# A nanobody against a Flavobacteriaceae HEPN domain-containing protein

Target, a HEPN domain-containing protein from Flavobacteriaceae: MARKYLSQAKKELGKKEAFYIALEKALHNFLKAKLNIETSDISKEKITSLLEDRNIDAATINEFMEVLDDCDFARYTPTTNVMMQQEFDKAKQVITKIDKQL

Starting binder, a 117-residue nanobody (VHH): QVQLQESGGGLVQAGGSLRLSCKASGITDSIEAMTWYRQAPGKERELVALILSDGITYTVDSVKGRFTISRDNVQNTVYLEMNNLKPEDTAVYYCNAYDDEEEEFYWGQGTQVTVSS

The two are predicted to dock like this:
Amino acid sequence: MARKYLSQAKKELGKKEAFYIALEKALHNFLKAKLNIETSDISKEKITSLLEDRNIDAATINEFMEVLDDCDFARYTPTTNVMMQQEFDKAKQVITKIDKQL
Amino acid sequence: QVQLQESGGGLVQAGGSLRLSCKASGITDSIEAMTWYRQAPGKERELVALILSDGITYTVDSVKGRFTISRDNVQNTVYLEMNNLKPEDTAVYYCNAYDDEEEEFYWGQGTQVTVSS
């Protein structure tokens, strides 16, 4: 399930810029598939509201939004291969949690 | 070349406040981002907050509402205001600068923050 959405990000592990671009796209593709709403152009507050309306718990929503934030600010941070792997694992866990709650 | 000097760390009771400072010196014209990280013993270094040259800020959820990053461009100093401190905030806090022209990261030496229960 999560593997379907994260396959491109997994290929880009170790390539910081490409990884975070692919990861961000994967998260929005997941939301589009599950909510039937394109989310790449709407605010994070609106995305939070949409997930709340679907009864996703606040902790899971916060984890998801943290990964999106990390994608936004990645180029300004000194990121290691370990950090990218941890981010990938966090993304996989959080979209799995959201999918179970939908 | 950019040099970063952190200060303001120390020992504080839970619920207390501290203000960390990071003074940047050297050639700072190309600094695009200033960032606070922290590292607790035995843990990975983690992002706490960042401020961009245009004033946009980001703070991680675990400290949002308690920590505020700000900058004084005249003094070339970035601050981390830490309120309602908790024992889990105990860590060495590091300042980092990203130079966009050189594509280089510069680190300070770190300042210890210890929050007792």

## The site

The site combined helical target residues (K16, N62, E66, D69, D70 and F73) with a loop made up of R75, Y76, T77 and P78. Numbering runs sequentially along each chain and follows no antibody scheme.

In the starting design, the binder's E32, A33, L52 and Y98 gathered around the target's Y76, while its F105 lay along Y76, T77 and P78. Binder residues Y37, N96 and W107 also met P78. On the helical side, the binder's L50 touched F73, its Y58 touched D69 and F73, and its D61 touched E66.

All structures and binding outcomes here were estimated by computation, and none was measured. Each variant added one binder mutation to the best design so far, called the current lead, and was compared with it.

## Around the target's P78, D69 and Y76

Introducing N96L in CDR3 was predicted to raise binding to the target. Both asparagine and leucine packed against the target's P78, but a hydrocarbon side chain is probably a better partner for the proline ring than a polar amide. The binder's L50 also gained contact with Y76, while its framework residues Y37 and W107 lost touch with P78. N96L was carried forward.

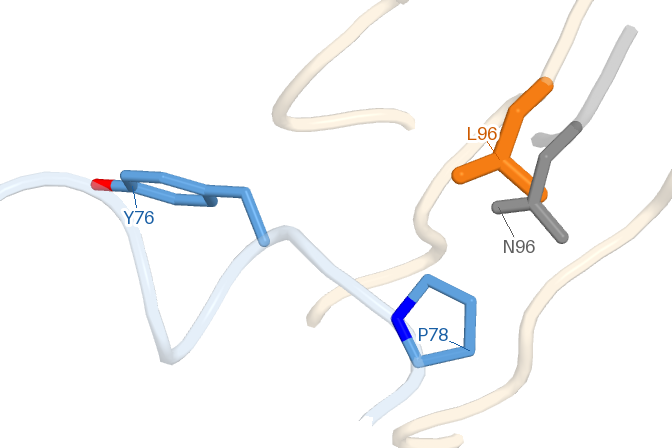
N96L beside the target's Y76 and P78, with the old side chain in gray, the new one in orange and target residues in blue. These views use one predicted model apiece and draw its polar contacts as dashes; some don't hold up in repeat predictions, and the text doesn't count them.

The F105M variant, also in CDR3, fell far short of the current lead in predicted binding. Phenylalanine had rested across the target's Y76, T77 and P78, whereas methionine left the binder without a reliable modelled pose. Methionine is hydrophobic too, so the loop may need the breadth and rigidity of a ring.

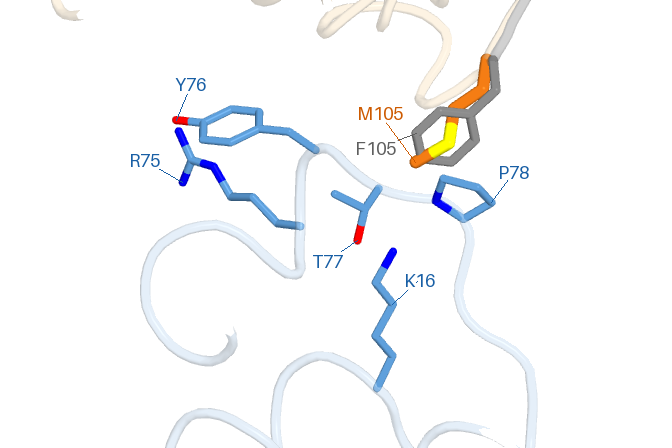
F105M with the target's K16, R75, Y76, T77 and P78.

In the modelled complex, Y58F in CDR2 was roughly neutral for affinity. Tyrosine had hydrogen-bonded to the target's D69 and packed against D69 and F73. Phenylalanine kept the packing and gave up the bond, which suggests that the hydroxyl contributed little overall. The lead retained Y58.

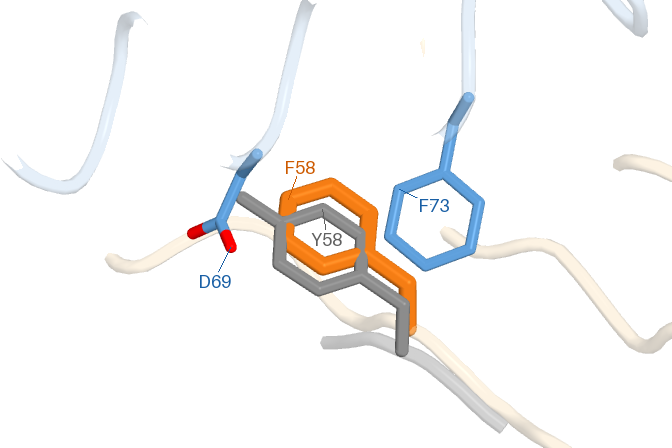
Y58F with the target's D69 and F73.

With Y98F in place in CDR3, the target was predicted to be engaged better than by the current lead. Tyrosine had packed against the target's Y76, and phenylalanine reached R75 as well. The binder's E103 also formed a salt bridge with R75. Removing the hydroxyl may have let the ring settle closer to the arginine, whose long side chain can lie against an aromatic face. Y98F joined N96L in the lead.

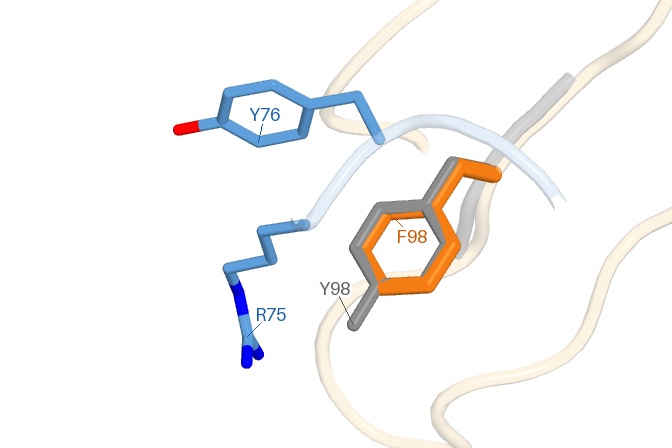
Y98F with the target's R75 and Y76.

Introducing F98T at the same position was predicted to lower binding sharply. Threonine still touched the target's Y76 and made a hydrogen bond to its backbone, but it no longer packed on R75, and the binder's E103 lost its salt bridge to that residue. The new bond apparently could not replace what the large ring had provided.

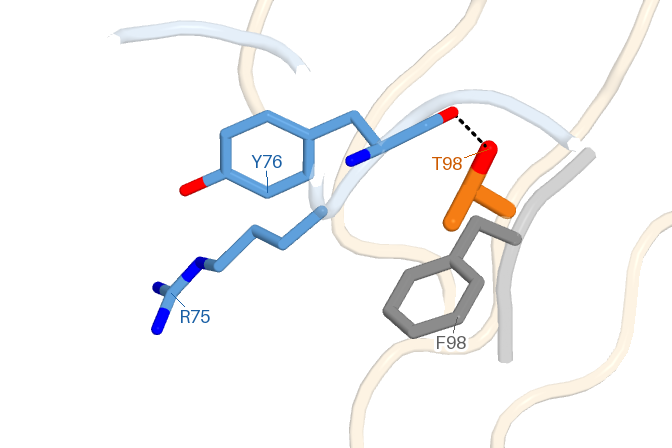
F98T with the target's R75 and Y76.

The T35V variant, in CDR1, underperformed the current lead in predicted binding. Threonine and valine are similar in shape, and each only grazed the target's Y76. The contacts did not explain the decline.

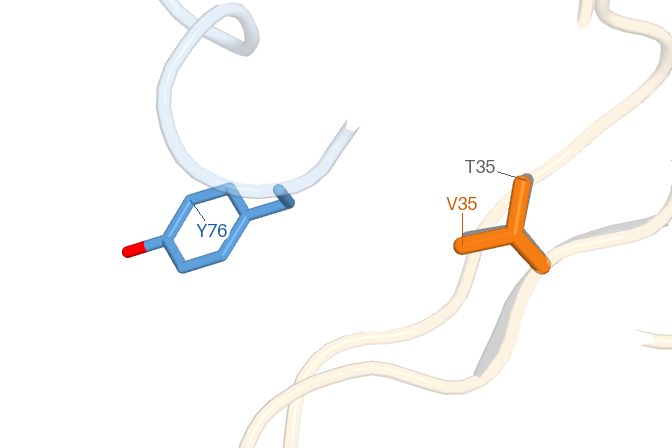
T35V with the target's Y76.

## Across the target's loop and neighbouring helix

D100W in CDR3 was computed to be a strongly affinity-reducing change. Aspartate had formed a salt bridge with the target's R75, and with tryptophan there, no dependable pose emerged. The mutation removed a complementary charge and added considerable bulk, either of which could have contributed.

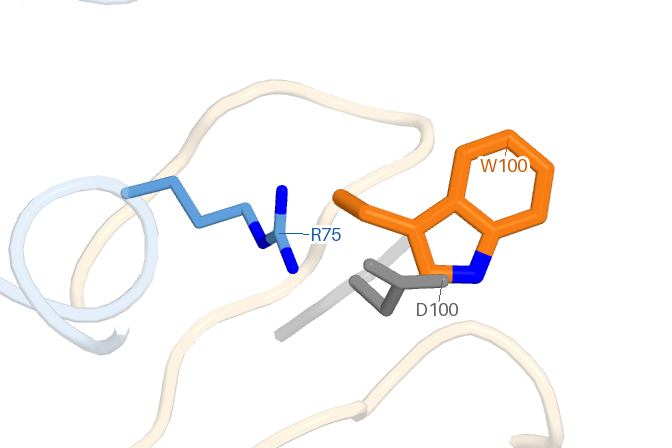
D100W with the target's R75.

With L50M in place in CDR2, the target was predicted to be engaged about as well as by the current lead. Methionine packed against the target's F73 and Y76 just as leucine had. These aromatic rings seemed to accept either hydrophobic side chain, branched or not. The lead kept L50.

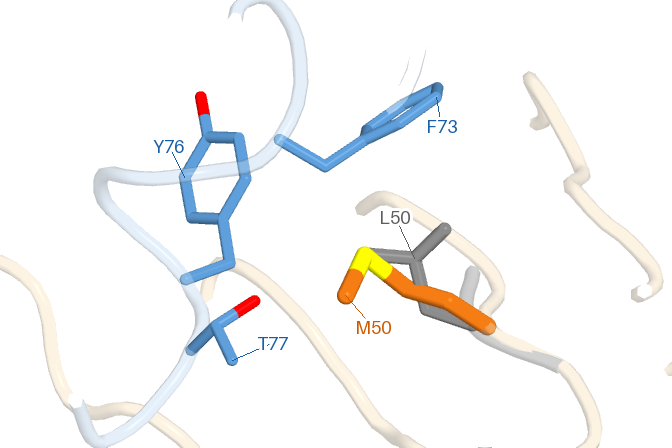
L50M with the target's F73, Y76 and T77.

Introducing F105S in CDR3 was expected to lower binding greatly. Small, polar serine offered little to cover the target's Y76, T77 and P78, where phenylalanine had lain, and the binder could not be placed with confidence. Together with F105M, this pointed to a need for the aromatic ring.

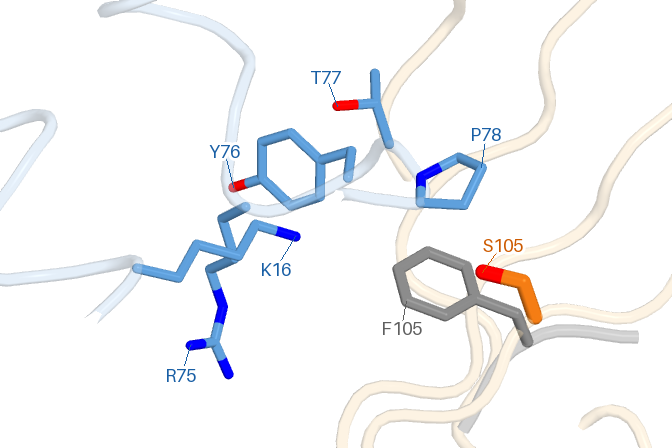
F105S with the target's K16, R75, Y76, T77 and P78.

The Y58E variant, in CDR2, trailed the current lead by a wide margin in predicted binding. Glutamate still touched the target's F73, but tyrosine's hydrogen bond and packing with D69 gave way to a close approach between negative charges. Since Y58F had lost the hydrogen bond at no evident cost, repulsion and reduced packing were the likelier causes.

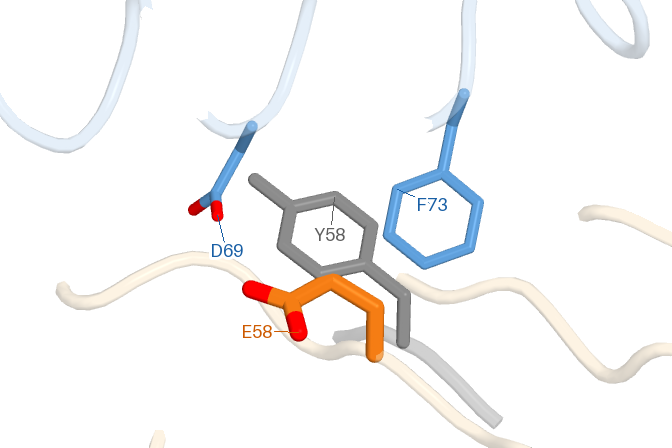
Y58E with the target's D69 and F73.

## CDR3 and the target's R75

For the modelled complex, D100Y was an affinity-reducing change. Aspartate's salt bridge to the target's R75 disappeared, and tyrosine found no stable contact of its own. The binder's F98 and E103 also lost their contacts with R75, and although its E32 picked up a salt bridge there, that evidently did not compensate. Both aromatic replacements thus suggested that position 100 was better served by a small acid.

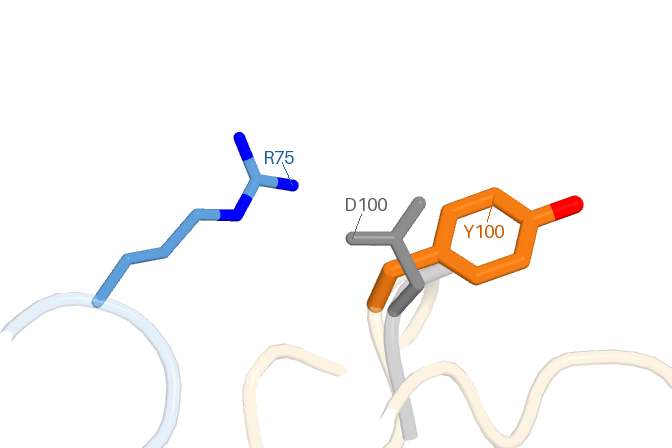
D100Y with the target's R75.

With E103R in place, the target was predicted to be engaged less well than by the current lead. Glutamate had formed a salt bridge with the target's R75, whereas arginine brought a positive charge close to it. The binder's F98 stopped packing against R75 too, consistent with repulsion disturbing the neighbouring contacts.

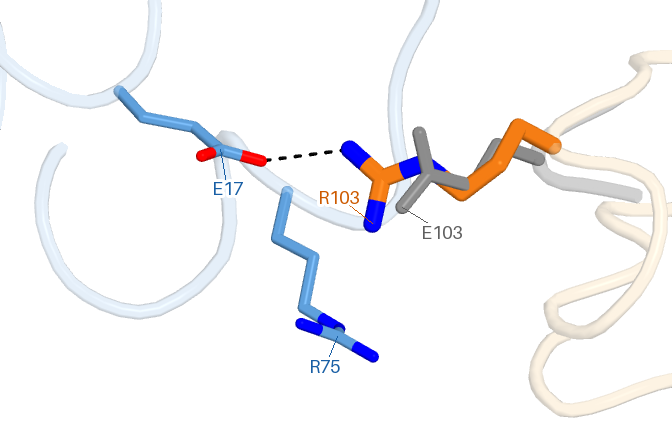
E103R with the target's E17 and R75.

Introducing F98D was predicted to lower binding steeply. Phenylalanine had packed against the target's R75 and Y76, while aspartate yielded no trustworthy pose. An acid might seem a natural partner for R75, but this result and F98T both implied that position 98 depended on a broad packing surface.

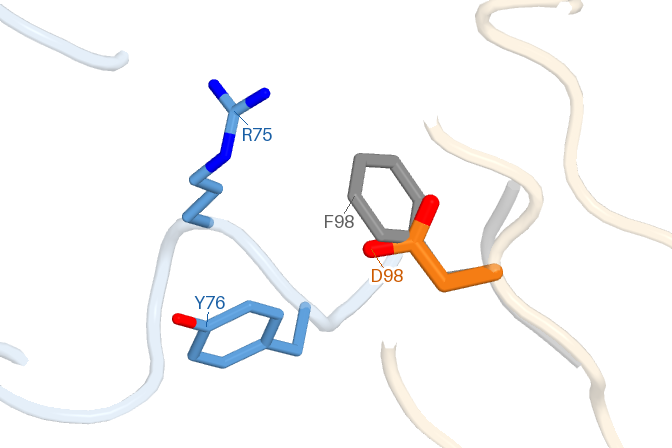
F98D, with the variant laid onto the earlier design's pose, beside the target's R75 and Y76.

## CDR2 and the target's F73 and Y76

The L50G variant's predicted binding was far below that of the current lead. Leucine had touched both F73 and Y76 of the target, and with glycine the modelled placement became uncertain. Given that methionine was tolerated, the position probably needed hydrophobic bulk more than one exact shape. Glycine may also have loosened the binder's backbone.

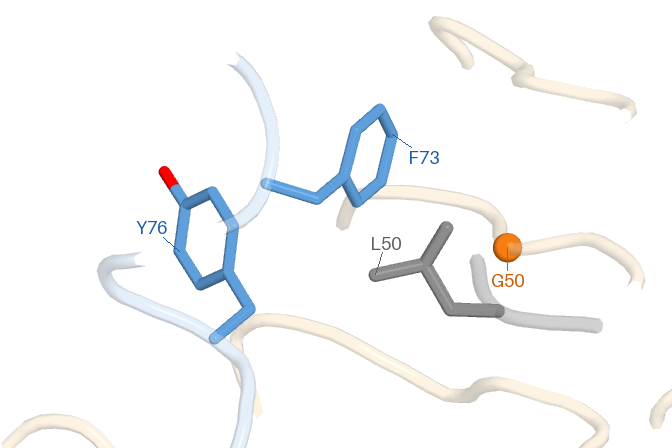
L50G with the target's F73 and Y76.

L52Q was computed to reduce affinity severely. Leucine had packed against the target's Y76, and the glutamine variant had no convincing pose. The two side chains are of comparable size, so the likely difficulty was placing a polar amide where a nonpolar surface had covered the ring.

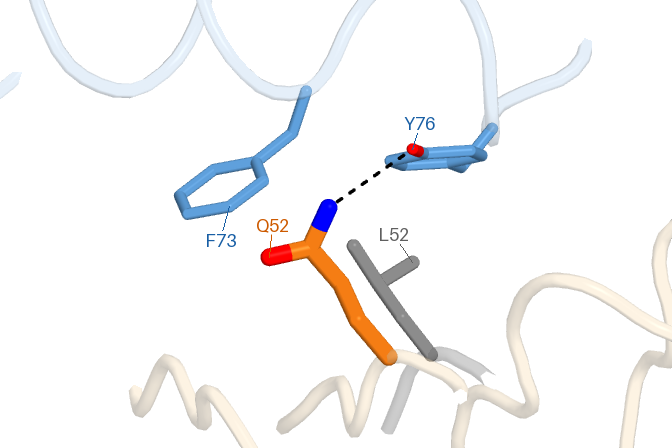
L52Q with the target's F73 and Y76.

With Y58R in place, the target was predicted to be engaged better than by the current lead. Arginine gave up tyrosine's hydrogen bond to the target's D69 but kept the packing on D69 and F73, and it extended to D70, packing against it and forming a salt bridge. The binder's L52 and I56 gained contact with F73, and its D100 added a backbone hydrogen bond with R75. The series at position 58 fitted a preference for positive charge beside this acidic helix: glutamate was much worse than tyrosine, phenylalanine similar and arginine better. Y58R was carried forward.

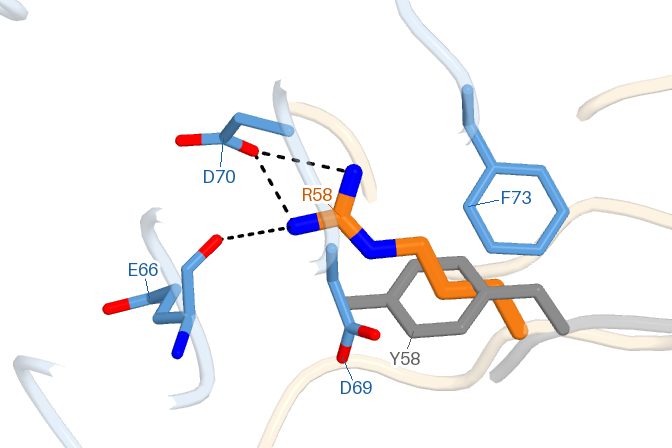
Y58R with the target's E66, D69, D70 and F73.

## The resulting design

The best design overall combined N96L, Y98F and Y58R. It was predicted to bind far better than the starting nanobody, and its interface was modelled with confidence.

Final sequence: QVQLQESGGGLVQAGGSLRLSCKASGITDSIEAMTWYRQAPGKERELVALILSDGITRTVDSVKGRFTISRDNVQNTVYLEMNNLKPEDTAVYYCLAFDDEEEEFYWGQGTQVTVSS

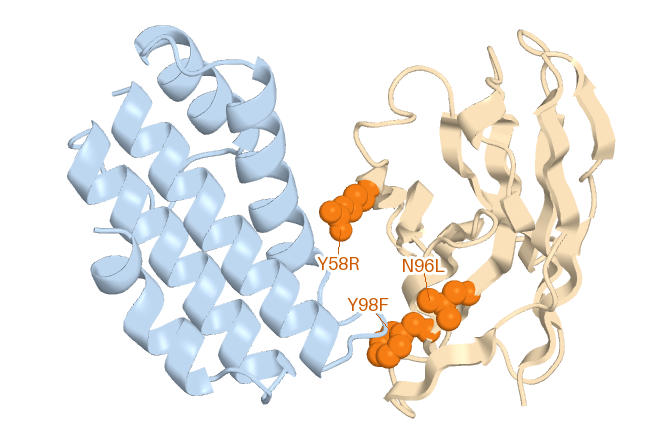
The whole final complex, with the target in pale blue, the binder in pale orange and the side chains that differ from the start as orange spheres.

## What this target wants from a binder

The predictions favored nonpolar cover over the target's F73, Y76 and P78. On the binder, that meant phenylalanine at 105 along Y76, T77 and P78, phenylalanine at 98 against R75 and Y76, and leucine at 96 against P78. In CDR2 it meant leucine or methionine at 50 and leucine at 52. The binder's E32, A33 and I56 also touched the target's aromatic rings in the final model, but they were never varied.

Around that core, the predictions favored complementary charges: the binder's D100 and E103 facing the target's R75, and arginine at binder position 58 reaching D70. Hydrogen bonds alone were a poor guide, since losing one with Y58F made little difference and gaining one with F98T did not offset the lost contacts.

The predictions disfavored replacing the rings at binder positions 98 and 105 with smaller or more flexible side chains, removing the side chain at 50, making 52 polar, or putting an aromatic residue at 100. They also favored threonine over valine at 35, for reasons that remained unclear. Finally, they argued against like charges across the interface, whether an acid at binder position 58 beside the target's D69 or an arginine at 103 beside its R75.